The surface covered by this antibody Fv consisted mostly of loops, with a little adjoining strand, on the S1 motif domain of polyribonucleotide nucleotidyltransferase from Aquifex aeolicus. All structures and binding outcomes were computed, not measured.

Target: GAVYKGTITRVEPYGVFVELWPGKIGLLHVSKMAEPVRSATEKYKVGEEIIVKVLDLDELGRPRFTTIGIE

Starting binder: VH: EVQLVESGGGLVQPGGSLRLSCAASGFTLSKSFMNWVRQAPGKGLEWVGEIGGYKPNITTHYAESVKGRFTISRDDSKNSLYLQMNSLKTEDTAVYYCARVDLGLRVDDSGKDYSDPWGQGTTVTVSS VL: DIVMTQTPLSLSVTPGQPASISCKSSQSLVDGYGVIYLNWVLQKPGQSPQRLIYELSKRLSGVPDRFSGSGSGTDFTLKISRVEAEDVGVYYCMQSLELLTFGQGTKLEIK

Binder residues carry H: (heavy chain) or L: (light chain), and target residues have no prefix. Numbering is sequential along each chain, not by an antibody scheme. Initially, the heavy chain lay mainly over A34 to R38, and the light chain over Y14, L27 and H29. Each variant was built on and compared with the reference, the best design so far.

H:E50Y was predicted to come out far behind the reference. This CDR-H2 glutamate had formed a salt bridge with R38, and with tyrosine no reliable complex emerged. Losing the arginine's charge partner was the likely cause.

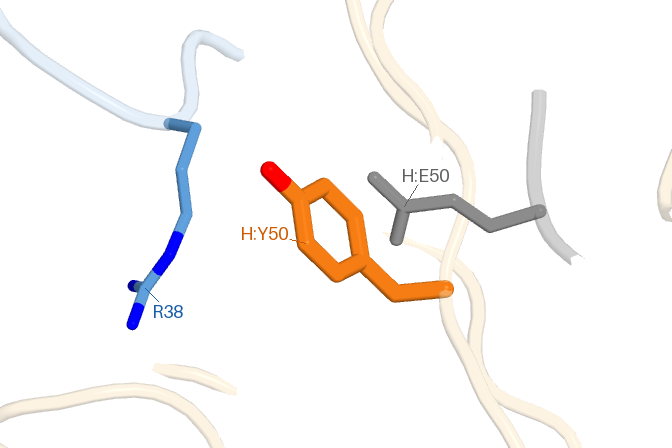
H:E50Y beside R38, with the old side chain gray, the new one orange and the target's residues blue. In every panel, a dashed line is a polar contact in that particular model; only those that persist from model to model count as bonds in the text.

Carrying H:F33W+L:V35A, the binder was expected to bind far worse. H:F33 in CDR-H1 had rested against P36, V37 and R38, and L:V35 in CDR-L1 against H29. The variant could not be placed confidently; crowding by tryptophan and lost packing at alanine were both plausible reasons.

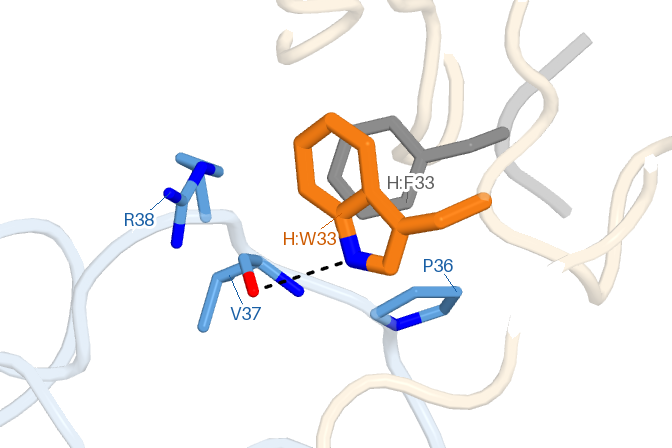
H:F33W with P36, V37 and R38.

H:G52L+H:Y54K strengthened predicted binding and became the reference. In CDR-H2, leucine packed against P36 and V37 where glycine had made no lasting contact. Lysine only grazed E35, whereas tyrosine had leaned on E35 and K43. The added hydrophobic contact offered an explanation, but neither change was tested alone.

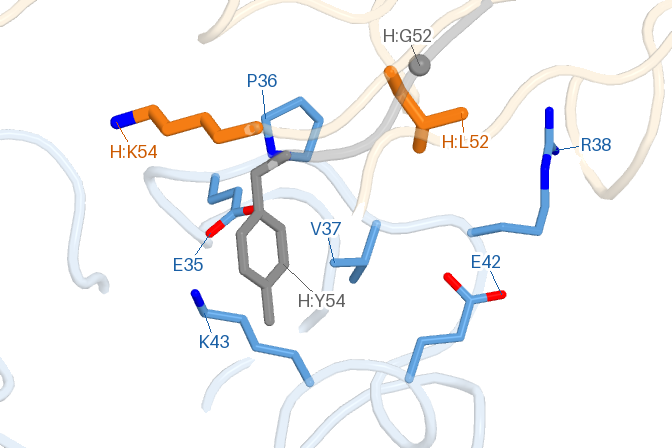
H:G52L+H:Y54K with E35, P36, V37, R38, E42 and K43.

Set against the reference, H:K54Y+H:V101F bound about the same in the model and was not kept. The restored tyrosine packed against E35 and made backbone-mediated hydrogen bonds with A34 and E35. Neither residue at H:101 in CDR-H3 held a target contact, and H:L103 left V30. Gains and losses may have cancelled.

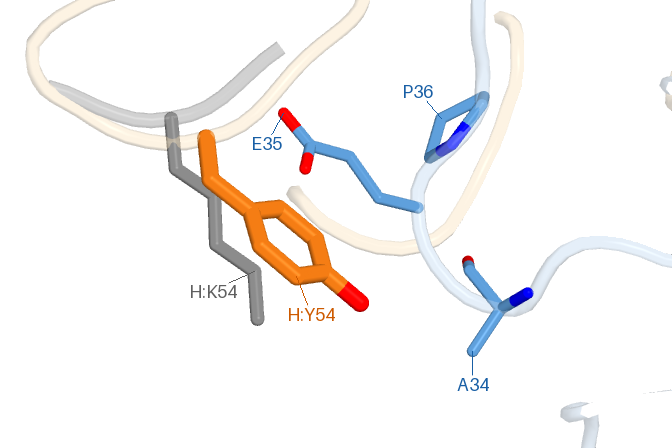
H:K54Y with A34, E35 and P36.

When introduced, H:G53A+L:E98Y impaired predicted binding. The glycine had skimmed E35 and P36, and the backbone of L:E98 in CDR-L3 had hydrogen-bonded to R38. Without a dependable pose, the cause remained open.

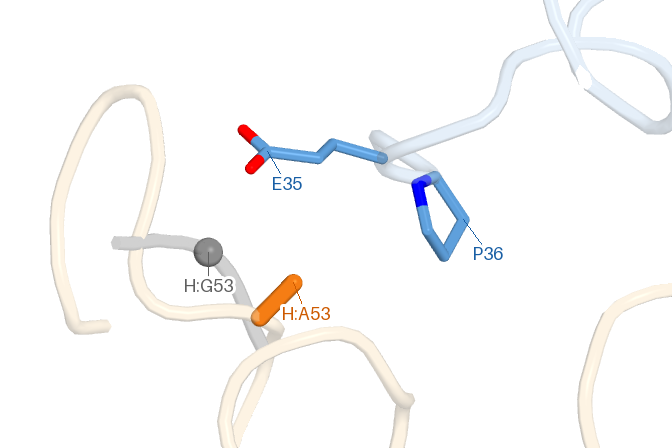
H:G53A with E35 and P36.

H:L105F+L:G32E was, by prediction, much the weaker binder. H:L105 in CDR-H3 had made a backbone hydrogen bond to K32, while L:G32 in CDR-L1 had brushed Y14. Either replacement might have disturbed its loop, but the complex was too uncertain to tell.

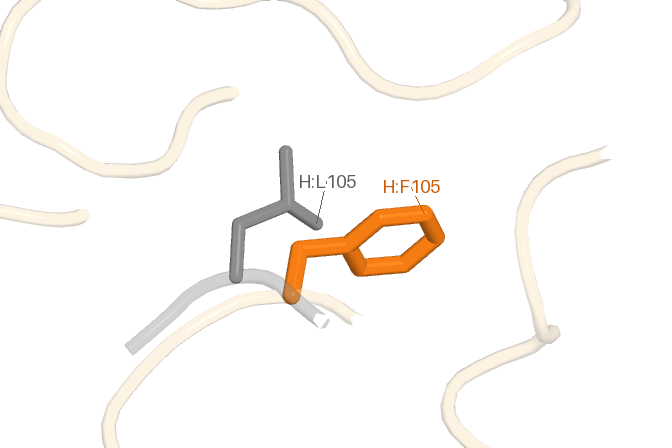
H:L105F, with no target residue near enough to draw.

H:G53Y+H:R106I was expected to fall far behind, and gave no trustworthy pose. H:R106 in CDR-H3 had hydrogen-bonded to the A34 backbone and lain against I68. An isoleucine side chain could not donate that bond, though replacing the glycine near E35 and P36 may also have hurt.

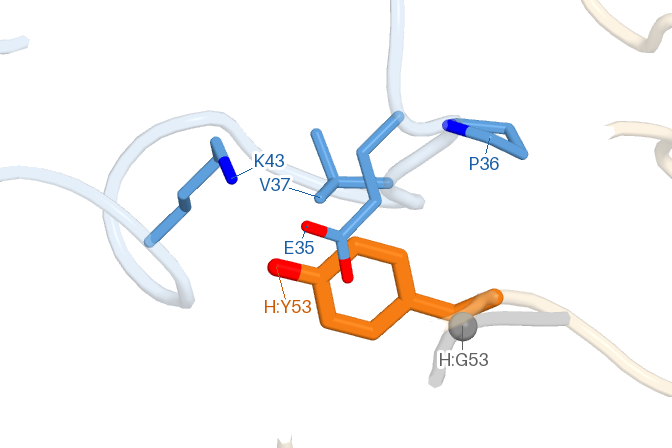
H:G53Y laid onto the earlier design's pose, with E35, P36, V37 and K43.

With H:G53L+L:G32Q, the binder was predicted to bind far worse, and its placement was uncertain. The two glycines had only light contacts, with E35 and P36 and with Y14 respectively, so their value may have lain in small size or backbone freedom.

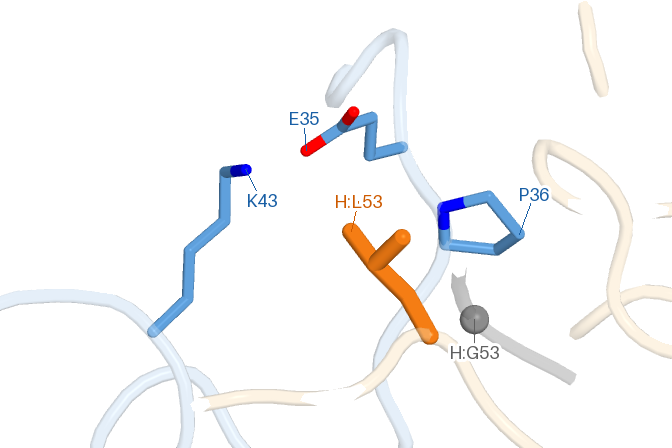
H:G53L with E35, P36 and K43.

H:G53Y+H:L105F weakened modelled binding. Tyrosine scarcely reached P36, and phenylalanine brushed S31 and K32 without the earlier backbone bond. H:K54 gained packing against E42 and H:R106 a bond to the M33 backbone, but H:L52 lost V37. The new contacts apparently did not repay the losses.

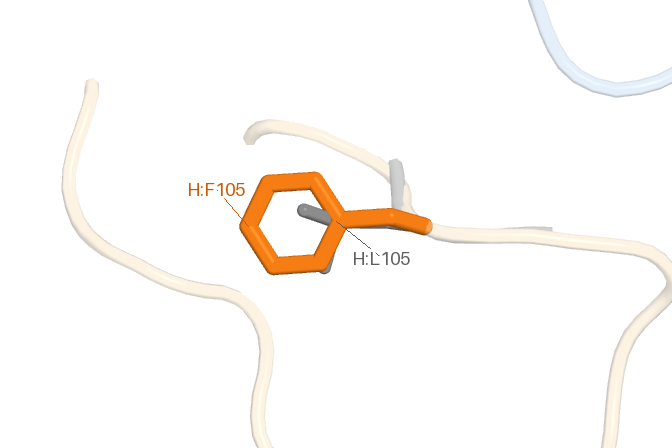
H:L105F, with no target residue within drawing range.

Compared with the reference, H:S32L bound more weakly in the prediction. Serine and leucine at this CDR-H1 position both just grazed P36, so the contacts did not explain the result.

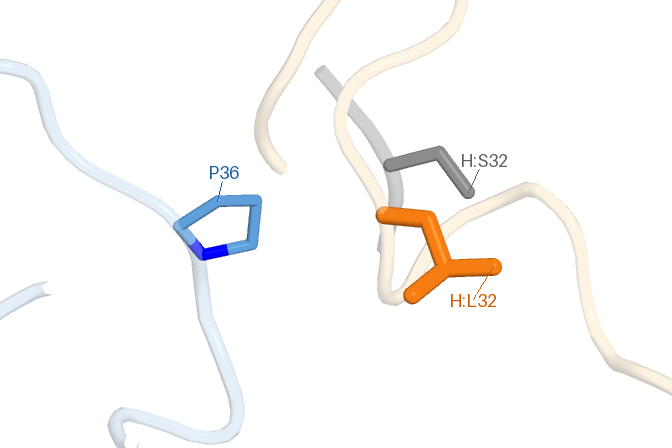
H:S32L with P36.

Introducing H:K54P+L:L97D had essentially no effect on computed binding, and the reference stayed. Proline packed against E35, while aspartate in CDR-L3, like leucine before it, hardly met R38 and formed no salt bridge. A backbone bond to R38 passed from L:E98 to L:S96, and that between H:L105 and K32 disappeared.

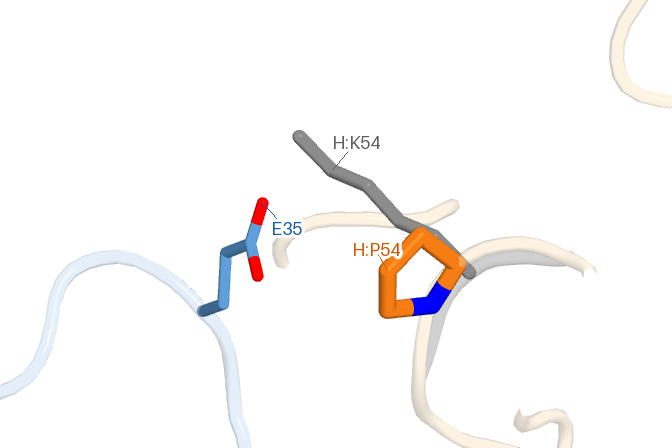
H:K54P with E35.

L:L100N was predicted to be the stronger binder and became the reference. Leucine had made no stable contact, and asparagine only brushed R38. However, the backbones of L:S96 and L:L99 now hydrogen-bonded to R38 in place of L:E98. Asparagine probably helped indirectly, settling CDR-L3 around the arginine, even though H:L103 lost its packing against V30 and H:L105 its bond to K32.

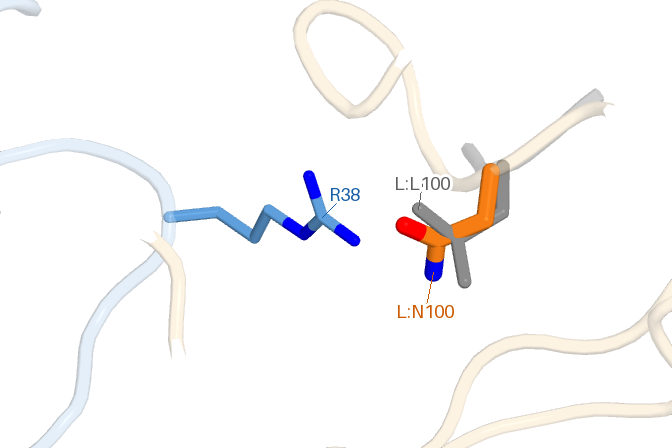
L:L100N with R38.

L:G32Y+L:Y37H was expected to trail the reference by a wide margin, with no credible pose. Glycine had lightly touched Y14, and L:Y37 in CDR-L1 had hydrogen-bonded to H29. Added bulk at the first position or shorter reach at the second could have been responsible.

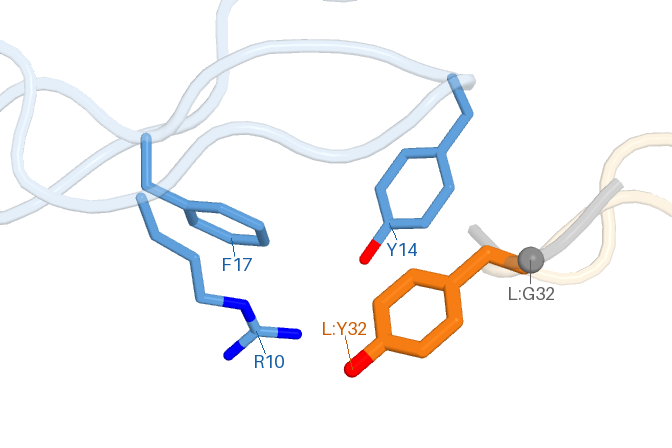
L:G32Y laid onto the earlier design's pose, with R10, Y14 and F17.

Carrying H:G53E alone, the binder was modelled as binding far worse. Glutamate kept glycine's faint contact with P36 but not with E35, and H:K54 gained packing against E42. Repulsion from E35 was possible, but variants with alanine, leucine or tyrosine here had also lost, albeit alongside other changes. A need for glycine's size or flexibility fitted them all.

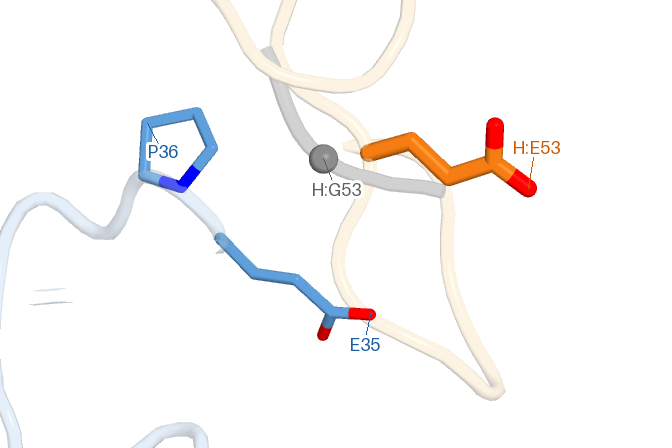
H:G53E with E35 and P36.

H:L105F+L:Y33A strengthened computed binding and was carried forward. Leucine had grazed S31, K32 and I68, and phenylalanine grazed only K32. In CDR-L1, alanine kept tyrosine's packing against Y14 but gave up L27 and H29. These sparser contacts did not explain the gain. H:L105F had also appeared in losing pairs, and neither change was isolated.

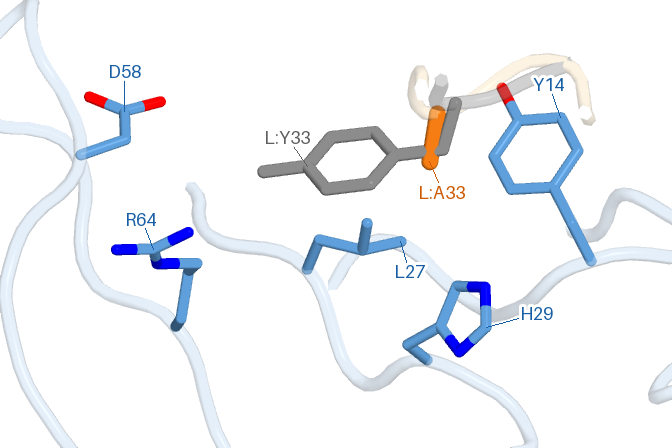
L:Y33A with Y14, L27, H29, D58 and R64.

Against this new reference, L:Y37W was predicted to bind more weakly. Tryptophan lay against H29 and V30 instead of hydrogen-bonding to H29, and H:L103 lost its packing against S31. A larger ring seemed a poor substitute for tyrosine's hydroxyl.

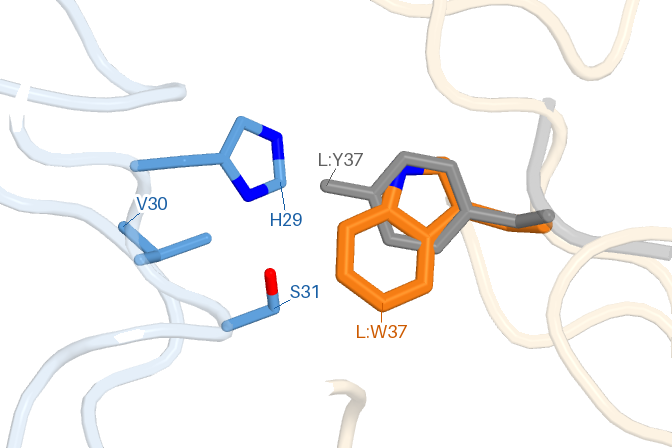
L:Y37W with H29, V30 and S31.

Once introduced, H:L103A+H:F105Y impaired modelled binding. Alanine gave up leucine's packing against S31 and merely skimmed R38, while tyrosine touched S31 and K32 lightly. Shrinking H:103 may have loosened the fit of CDR-H3, but the two effects could not be separated.

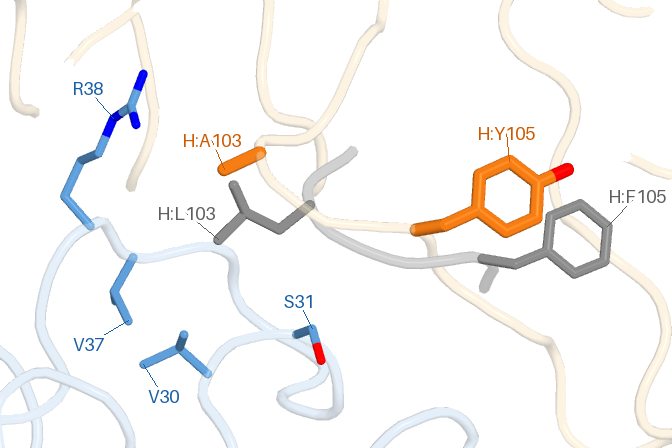
H:L103A+H:F105Y with V30, S31, V37 and R38.

The best design overall carried H:G52L+H:Y54K+H:L105F+L:Y33A+L:L100N. It was predicted to bind far better than the start, with a confidently modelled interface.

Final binder: VH: EVQLVESGGGLVQPGGSLRLSCAASGFTLSKSFMNWVRQAPGKGLEWVGEILGKKPNITTHYAESVKGRFTISRDDSKNSLYLQMNSLKTEDTAVYYCARVDLGFRVDDSGKDYSDPWGQGTTVTVSS VL: DIVMTQTPLSLSVTPGQPASISCKSSQSLVDGAGVIYLNWVLQKPGQSPQRLIYELSKRLSGVPDRFSGSGSGTDFTLKISRVEAEDVGVYYCMQSLELNTFGQGTKLEIK

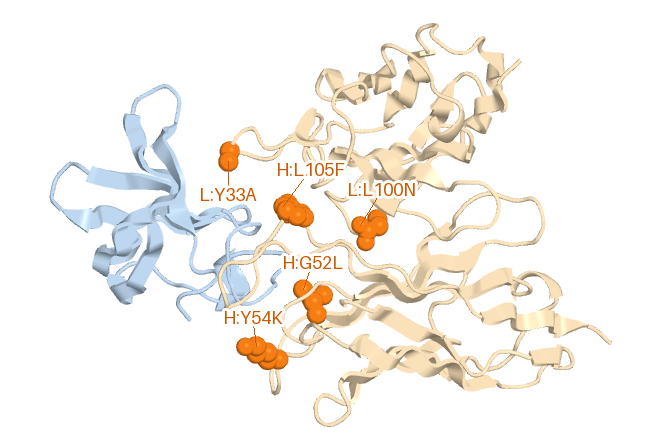
The whole final complex, with the target pale blue, the binder pale orange and side chains that differ from the start as orange spheres.

The predictions favored a binder that surrounded R38 with an acidic side chain at H:50 and backbone hydrogen bonds from L:96 and L:99, supported by asparagine at L:100. P36 and V37 were best covered by hydrophobic side chains, H:F33 and H:L52. In CDR-H3, the preferred design set H:L103 against S31 and used the long donor H:R106 to reach the M33 and A34 backbones. H29 took hydrogen bonds from L:D31 and L:Y37 and packing from L:V35, while alanine at L:33 sufficed against Y14. H:54 appeared tolerant of quite different side chains.

The clearest things to avoid, by prediction, were replacing the glycine at H:53, trading the charge at H:50 for tyrosine, and placing tryptophan at L:37 or leucine at H:32. Keeping glycine at L:32 also looked prudent, although that evidence came only from paired changes.